Designing a nanobody against a VRR-NUC domain protein: what each change did

Our target was a VRR-NUC domain-containing protein from Bacillota, and the sequence used may be only one domain of it. VRR-NUC domains belong to a family of nucleases, enzymes that cut nucleic acids. Every structure and outcome in this talk came from a prediction model, and none has been tested at the bench.

The target sequence was: MNEKMIEARLRDGVKALGGVAYKWVSPGNAGVPDRVVALPGGAVHFIELKREGGKPTRMQKAQIARLRALGADCAVVYGLAGVESYLKIAREVVQHGISTARLPEILH

The binder was a nanobody of 115 residues, numbered straight along the chain, and it began as: QVQLVESGGGLVQAGGSLRLSCAASGFTSDELYTYWYRQAPGKEREWVAAIDSIEGDTEYADSVKGRFTISRDNAKNTVYLQMNSLKPEDTAVYYCYVSSDGGYWGQGTQVTVSA

A model of the two together, with the target as the first chain:
Amino acid sequence: MNEKMIEARLRDGVKALGGVAYKWVSPGNAGVPDRVVALPGGAVHFIELKREGGKPTRMQKAQIARLRALGADCAVVYGLAGVESYLKIAREVVQHGISTARLPEILH
Amino acid sequence: QVQLVESGGGLVQAGGSLRLSCAASGFTSDELYTYWYRQAPGKEREWVAAIDSIEGDTEYADSVKGRFTISRDNAKNTVYLQMNSLKPEDTAVYYCYVSSDGGYWGQGTQVTVSA
């Protein structure tokens, strides 16, 4: 799958919820998640986008594990199906105004 | 003003075919990503197929691979979903979604596949 299609769906889906999905680059820190999503109400989610059949690199897994150990909401999102699953969760977070459940680590 | 008009839905017997159309107008960008989704009664909306307007890359959900073909006519700004070998499980409202500078949904078109 064209990764641009997955990225565009996430970006515009988050925008429709009133949020923003920024591409995240941390020079010198390989493997940080691809995106930081900020939602109305203050929730922040770190998102690693992968096409179907892709896998996080060893460095990406390490960064994701570190972020989750610190209590951050961080997920690996596979393909368009995974983005749809994420957007459903994001909509619930916006509607309830409280992030009460931890973001699942893996979304398909 | 952006408009998406879906058409081509209807009633068909299992094993039959339908072609859905999504005609787009009013977009200011040439880079469009078009997606088909469907929602069966009592179920969550699910992604079906996608195509980009520049490179023409296509992708399909596993449940429709080999049966559905997504295509684009750039001269008409229209995306098609050719649905072959239809099954009752394909019964749903089918939605066109276009992502560009923002995301836009069509109104949906009903597809009903009788046993």

The site was formed by two helical stretches of the target, one with K4, M5, A8, R9, R11 and D12, the other with L80, A81, E84 and K88, plus M1 and N2 in a loop. It mixed greasy patches with charges of both signs. In the starting model, the binder's Y33 lay on K4, M5 and A8, Y35 reached M5, R9 and L80, and CDR3 ran along R9, R11 and D12. Framework residues Y37, E44 and W47 joined in at the second helix. By "the parent sequence" I mean the best design so far.

1. The first variant carried Y35I in CDR1 and Y97K in CDR3. Its predicted interface was likely worse than that of the parent sequence, which stayed in place. Y35 had hydrogen-bonded to the backbone of M5 and packed on R9 and L80; I35 kept only L80. Y97 had packed on R9, whereas K97 touched E84 but sat near R9 with the same positive charge. That repulsion may have contributed, though the whole pose also shifted.

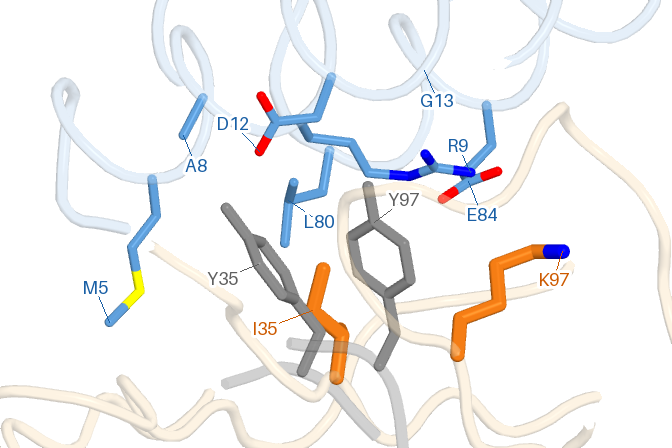
Close-up of Y35I and Y97K, with the old side chains in gray, the new ones in orange and the target's M5, R9, L80 and E84 among the residues in blue. These views use one predicted model apiece and draw its polar contacts as dashes; the text counts only contacts that most of the models share.

2. Here the changes were S99R and G103S, both in CDR3. The variant's modelled binding underperformed the parent sequence by a wide margin, so the parent was kept. S99 had hydrogen-bonded to D12 and to the backbone of A8, while G103 only grazed D12. The variant had no reliable pose, so contacts cannot settle the matter. One possibility is that R99 was repelled by the arginines nearby, R9 and R11, despite the acid at D12.

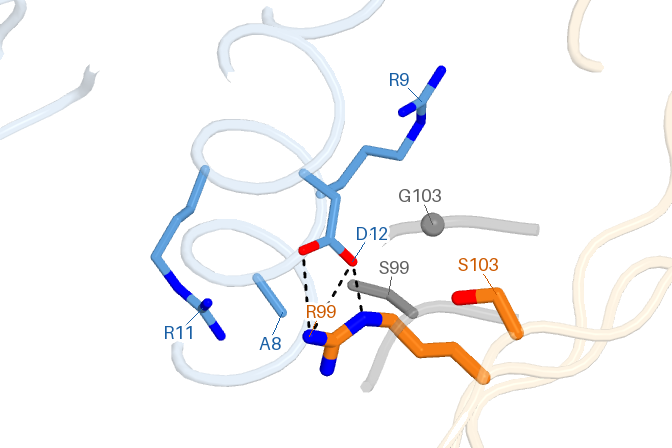
Close-up of S99R and G103S, with the target's A8, R9, R11 and D12 drawn.

3. This variant combined Y35Q, D57Q and S100W. It was predicted to lose a great deal of affinity for the target, and the parent sequence stood. Before the changes, Y35 bonded to the backbone of M5 and packed on R9 and L80, D57 packed on N2, and the backbone of S100 bonded to R11. The new placement could not be trusted. Polar Q35 was perhaps a poor partner for greasy L80, but three changes at once leave the blame unassigned.

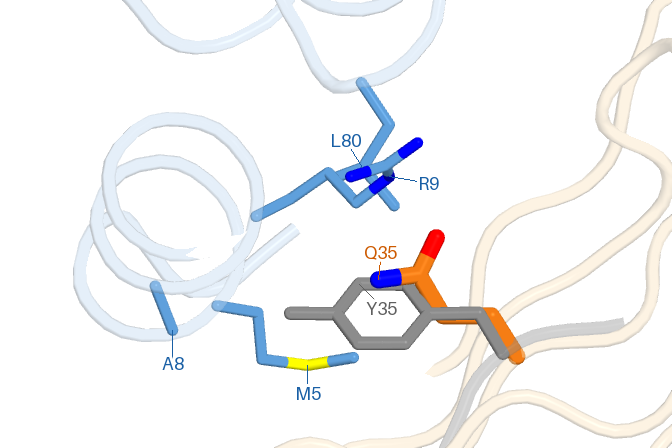
Close-up of Y35Q, with the target's M5, A8, R9 and L80 drawn.

4. Next came Y97V and G102F, again in CDR3. For binding to the target, the pair was predicted to be harmful, and we kept the parent sequence. V97 lost the tyrosine's packing on R9 and found no steady contact of its own. F102 packed on R9 and D12, but the backbone hydrogen bond from position 102 to D12 was gone. Y35 also lost its hydrogen bond to M5 and its packing on L80. Small V97 probably could not replace the broad aromatic ring.

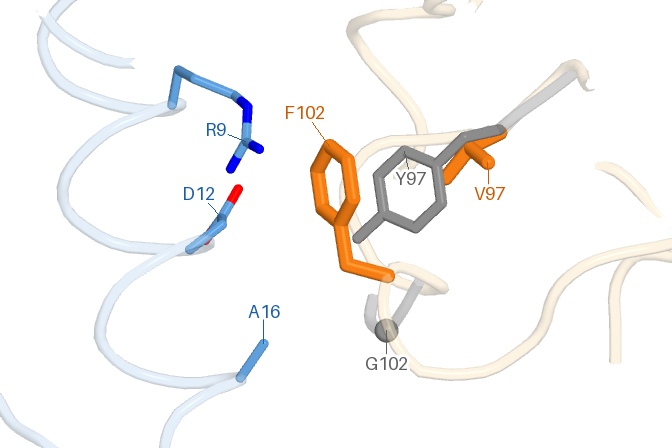
Close-up of G102F and Y97V, the old binder laid onto the new pose, with the target's R9, D12 and A16 drawn.

5. The changes in this variant were Y33F in CDR1, G56L in CDR2 and G103A in CDR3. Its predicted interface was likely better than that of the parent sequence, so it became the new parent. F33 kept the tyrosine's packing on K4, M5 and A8, which suggests that the ring mattered more there than the hydroxyl. A103 now packed on D12, and Y97 gained a hydrogen bond to D12, although the backbone bond from G102 was lost. L56 had no steady contact with the target. The three changes were not separated.

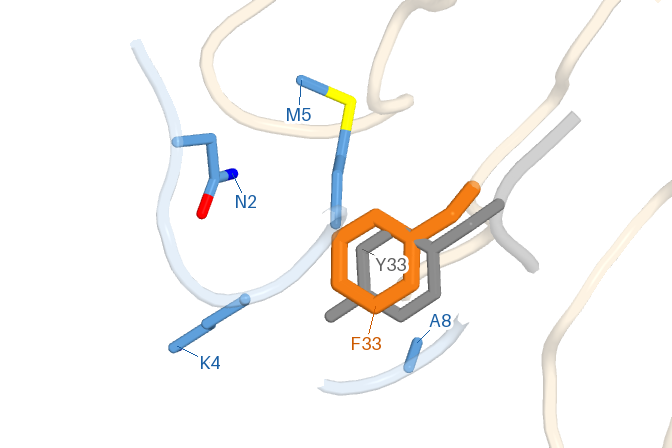
Close-up of Y33F, with the target's N2, K4, M5 and A8 drawn.

6. On that new parent, the changes were F33M, A50M and D57E. The variant's modelled binding fell far short of the parent sequence, which was retained. M33 still covered K4, M5 and A8, and M50 packed on M5 and L80, where A50 had only brushed them. E57, however, barely met M1 and N2, and W47 lost A81 and E84 as the pose shifted. The extra bulk at position 50 may have disturbed the fit.

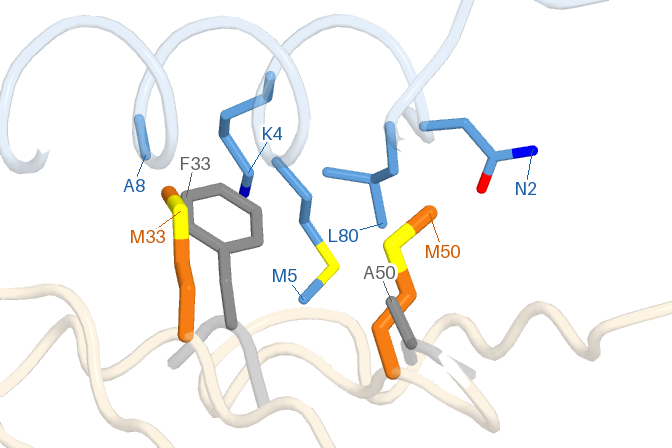
Close-up of F33M and A50M, with the target's N2, K4, M5, A8 and L80 drawn.

7. Now D57S in CDR2 and S99V in CDR3. The variant was predicted to lose affinity for the target, and the parent sequence was unchanged. S57 packed on M1 instead of N2. S99 had hydrogen-bonded to R11 and D12; V99 only skimmed A8. V99 has no polar group in its side chain to offer those charged residues, a likely part of the loss, though D57S may have shared in it.

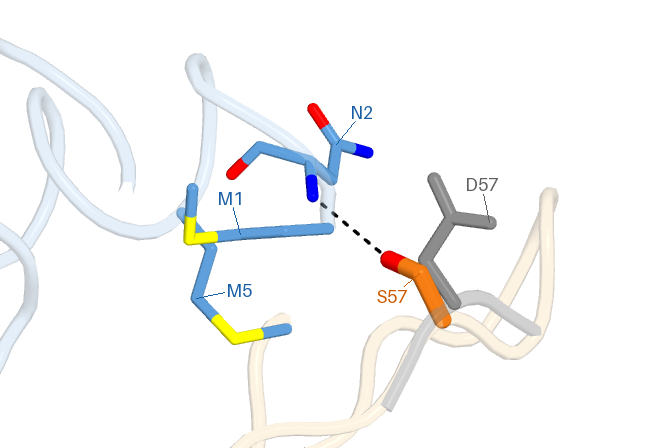
Close-up of D57S, with the target's M1, N2 and M5 drawn.

8. This variant held D52Y and E59K in CDR2, with Y97K in CDR3. For binding to the target, the set was predicted to be strongly harmful, and it was not carried forward. In the parent, D52 packed on M5, E59 packed on M1 near the target's like-charged E52, and Y97 packed on R9 and D12 while bonding to D12. No dependable pose emerged. K97 would again have brought positive charge toward R9, a plausible problem but not one we could isolate.

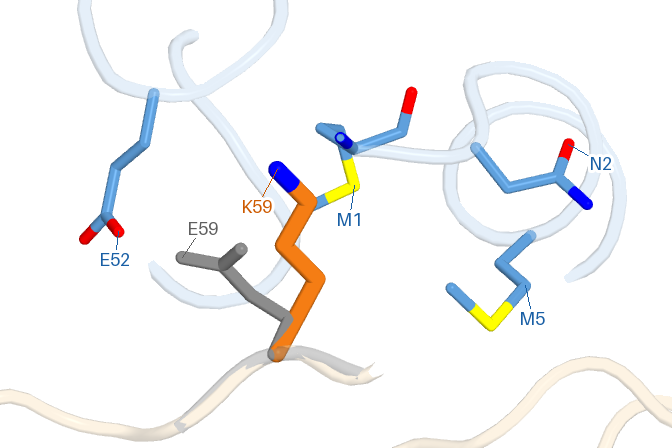
Close-up of E59K, the variant laid onto the earlier design's pose, with the target's M1, N2, M5 and E52 drawn.

9. Both changes here, E31D and F33Y, were in CDR1. The predicted interface was likely worse than that of the parent sequence, which we kept. E31 had formed a salt bridge with K4, and D31 hardly touched it. The charge was the same, so the shorter side chain was the probable reason. Y33 held the same K4, M5 and A8 contacts as F33, while Y97 lost its packing on D12.

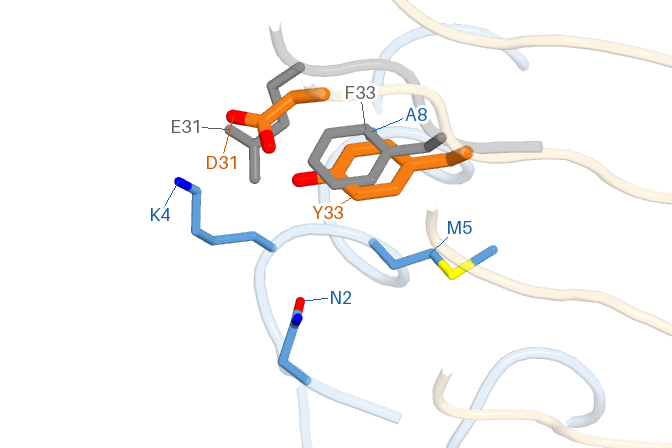
Close-up of F33Y and E31D, with the target's N2, K4, M5 and A8 drawn.

10. The changes were Y35L in CDR1 and E55Q in CDR2. The variant's modelled binding outperformed the parent sequence, and it became the new parent. L35 gave up the hydrogen bond to the backbone of M5 and the packing on M5 and R9, keeping only L80. So the contact list alone does not explain the gain; a greasy side chain against greasy L80 may simply have suited the spot. Q55 just grazed M1, as E55 had N2, and its share is unknown.

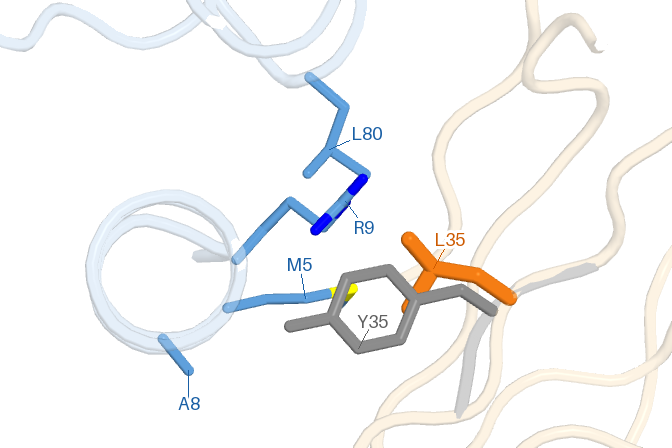
Close-up of Y35L, with the target's M5, A8, R9 and L80 drawn.

11. With L35 now in the parent, this variant had L35W and I51W. It was predicted to lose much of its affinity for the target, and the parent sequence stayed. W35 touched more than L35 had, packing on M5, R9 and L80, and W51 still barely met M5. W47 lost A81. Two large tryptophans were perhaps too bulky for this part of the interface, whatever contacts they added.

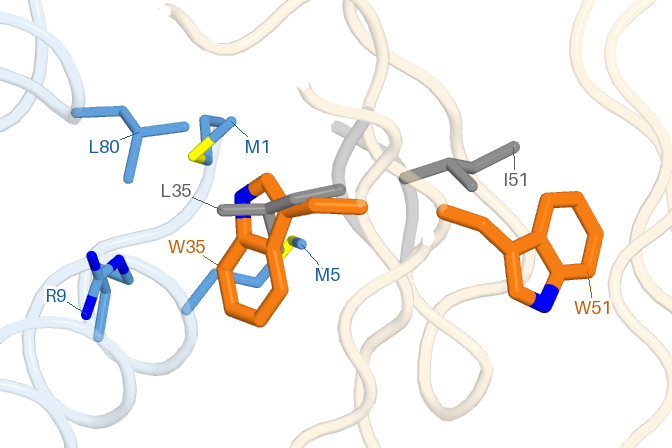
Close-up of L35W and I51W, with the target's M1, M5, R9 and L80 drawn.

12. This one combined D57E, Y97K and S100K. For binding to the target, the trio was predicted to be very harmful, so the parent sequence remained. The binder settled in a different pose. E57 left M1 and N2 and barely touched K4 and M5. K97 gained a salt bridge with E84 but lost the tyrosine's packing on R9 and its bond to D12. K100 sat near R91, and that like charge may have counted against it.

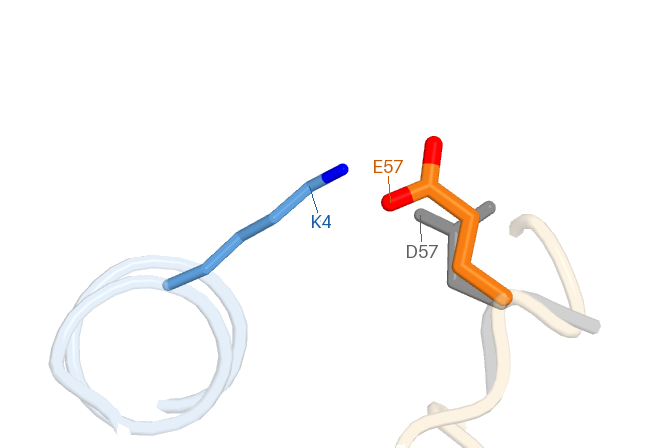
Close-up of D57E, the old binder laid onto the new pose, with the target's K4 drawn.

13. E31D came up again, this time with T34D. The predicted interface was likely far worse than that of the parent sequence, which was kept. As before, D31 lost the salt bridge with K4, consistent with aspartate being too short. Position 34 had no steady contact with the target before or after, so the contacts do not show what T34D added to the drop.

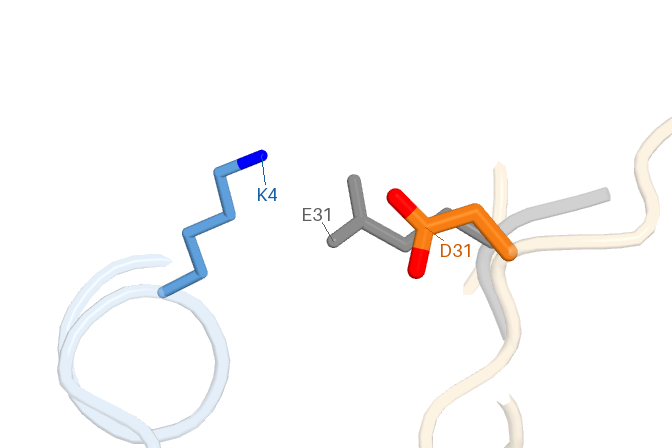
Close-up of E31D, with the target's K4 drawn.

14. Here L35Y restored the original tyrosine, alongside L32R and I54K. The variant's modelled binding underperformed the parent sequence, and we moved on without it. Y35 recovered its hydrogen bond to the backbone of M5 and its packing on R9, and D52 bonded to N2. R32 and K54 made no steady contact with the target. More contacts did not mean a better prediction, and the contacts do not say why.

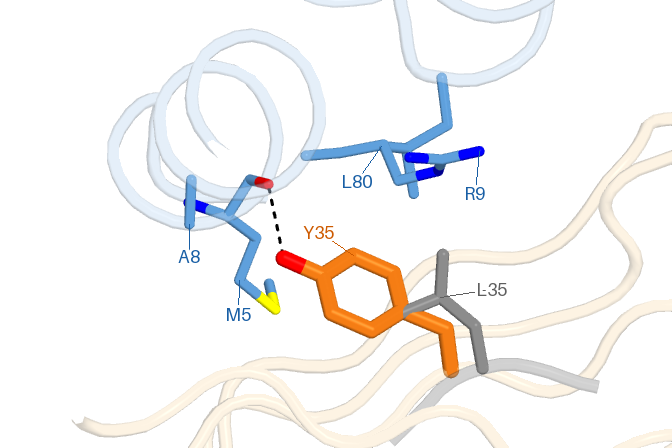
Close-up of L35Y, with the target's M5, A8, R9 and L80 drawn.

15. The changes were F33E, S99K and A103Y. The variant was predicted to lose a large amount of affinity for the target, and the parent sequence held. F33 had packed on K4, M5 and A8, S99 had bonded to D12, and A103 had packed on D12. The model gave no credible pose. A charged E33 would probably have fitted poorly against M5 and A8, but K99 and Y103 could equally have been at fault.

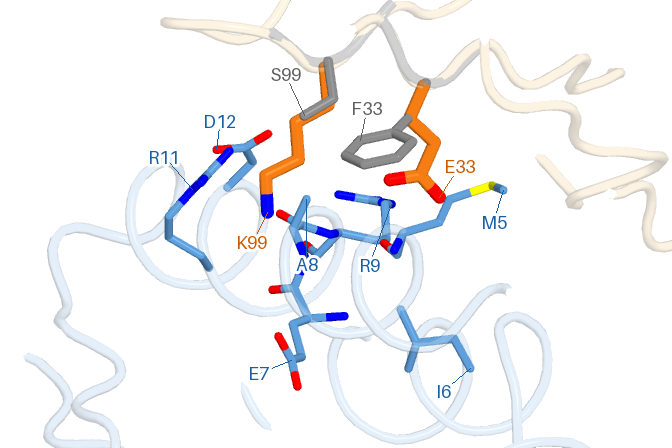
Close-up of S99K and F33E, the variant laid onto the earlier design's pose, with the target's M5, A8, R9, R11 and D12 among the residues drawn.

16. This variant paired L35Y with S99E. For binding to the target, the pair was predicted to be strongly harmful, and the parent sequence was not replaced. E99 formed a salt bridge with R9 and bonded to its backbone, yet it also sat close to D12, another acid. That repulsion may have outweighed the gain. Y35 packed on M5, R9 and L80, and A103 lost D12.

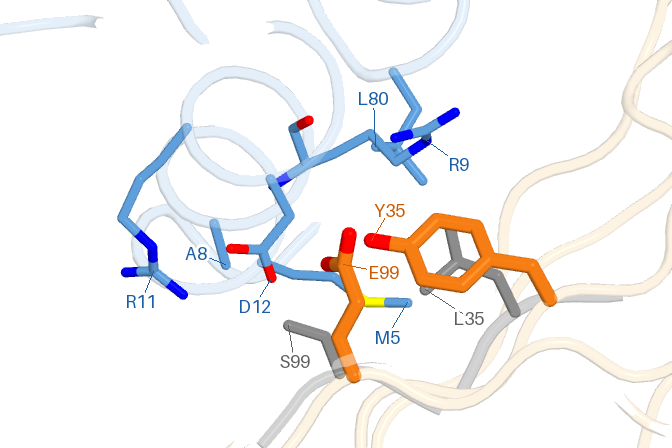
Close-up of S99E and L35Y, with the target's M5, A8, R9, R11, D12 and L80 drawn.

That left the variant from paragraph 10 as the best overall, with Y33F, Y35L, E55Q, G56L and G103A. It was predicted to be far better than the starting design, with moderate confidence in its interface. Its sequence was: QVQLVESGGGLVQAGGSLRLSCAASGFTSDELFTLWYRQAPGKEREWVAAIDSIQLDTEYADSVKGRFTISRDNAKNTVYLQMNSLKPEDTAVYYCYVSSDGAYWGQGTQVTVSA

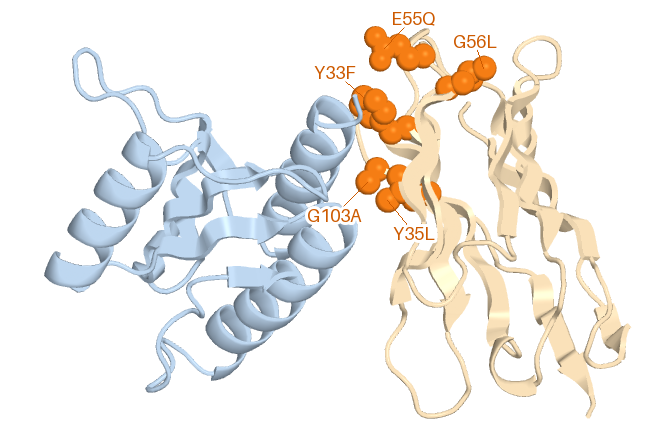
The whole final complex, with the target in pale blue, the binder in pale orange and the side chains that differ from the start as orange spheres.

So what did this target want from a binder? The predictions favored an aromatic ring at 33, over K4, M5 and A8, with phenylalanine in both improved designs. At 35 they favored leucine against L80; tyrosine, tryptophan, isoleucine and glutamine all appeared in weaker variants. They favored glutamate at 31, long enough to pair with K4, and tyrosine at 97, between R9 and D12, where lysine was in a losing variant each time. At 99, small, polar serine did better than variants with either charge or with valine. Aspartate at 57, near M1 and N2, was never improved upon, and alanine at 103 sat well by D12. Y37, E44 and W47 supported the second helix but were never changed. Most of these lessons came from combined changes, so they are leanings, not proofs. The predictions advise against unmatched charge near R9, R11 and D12, against bulk at 35, and against judging a design by its number of contacts.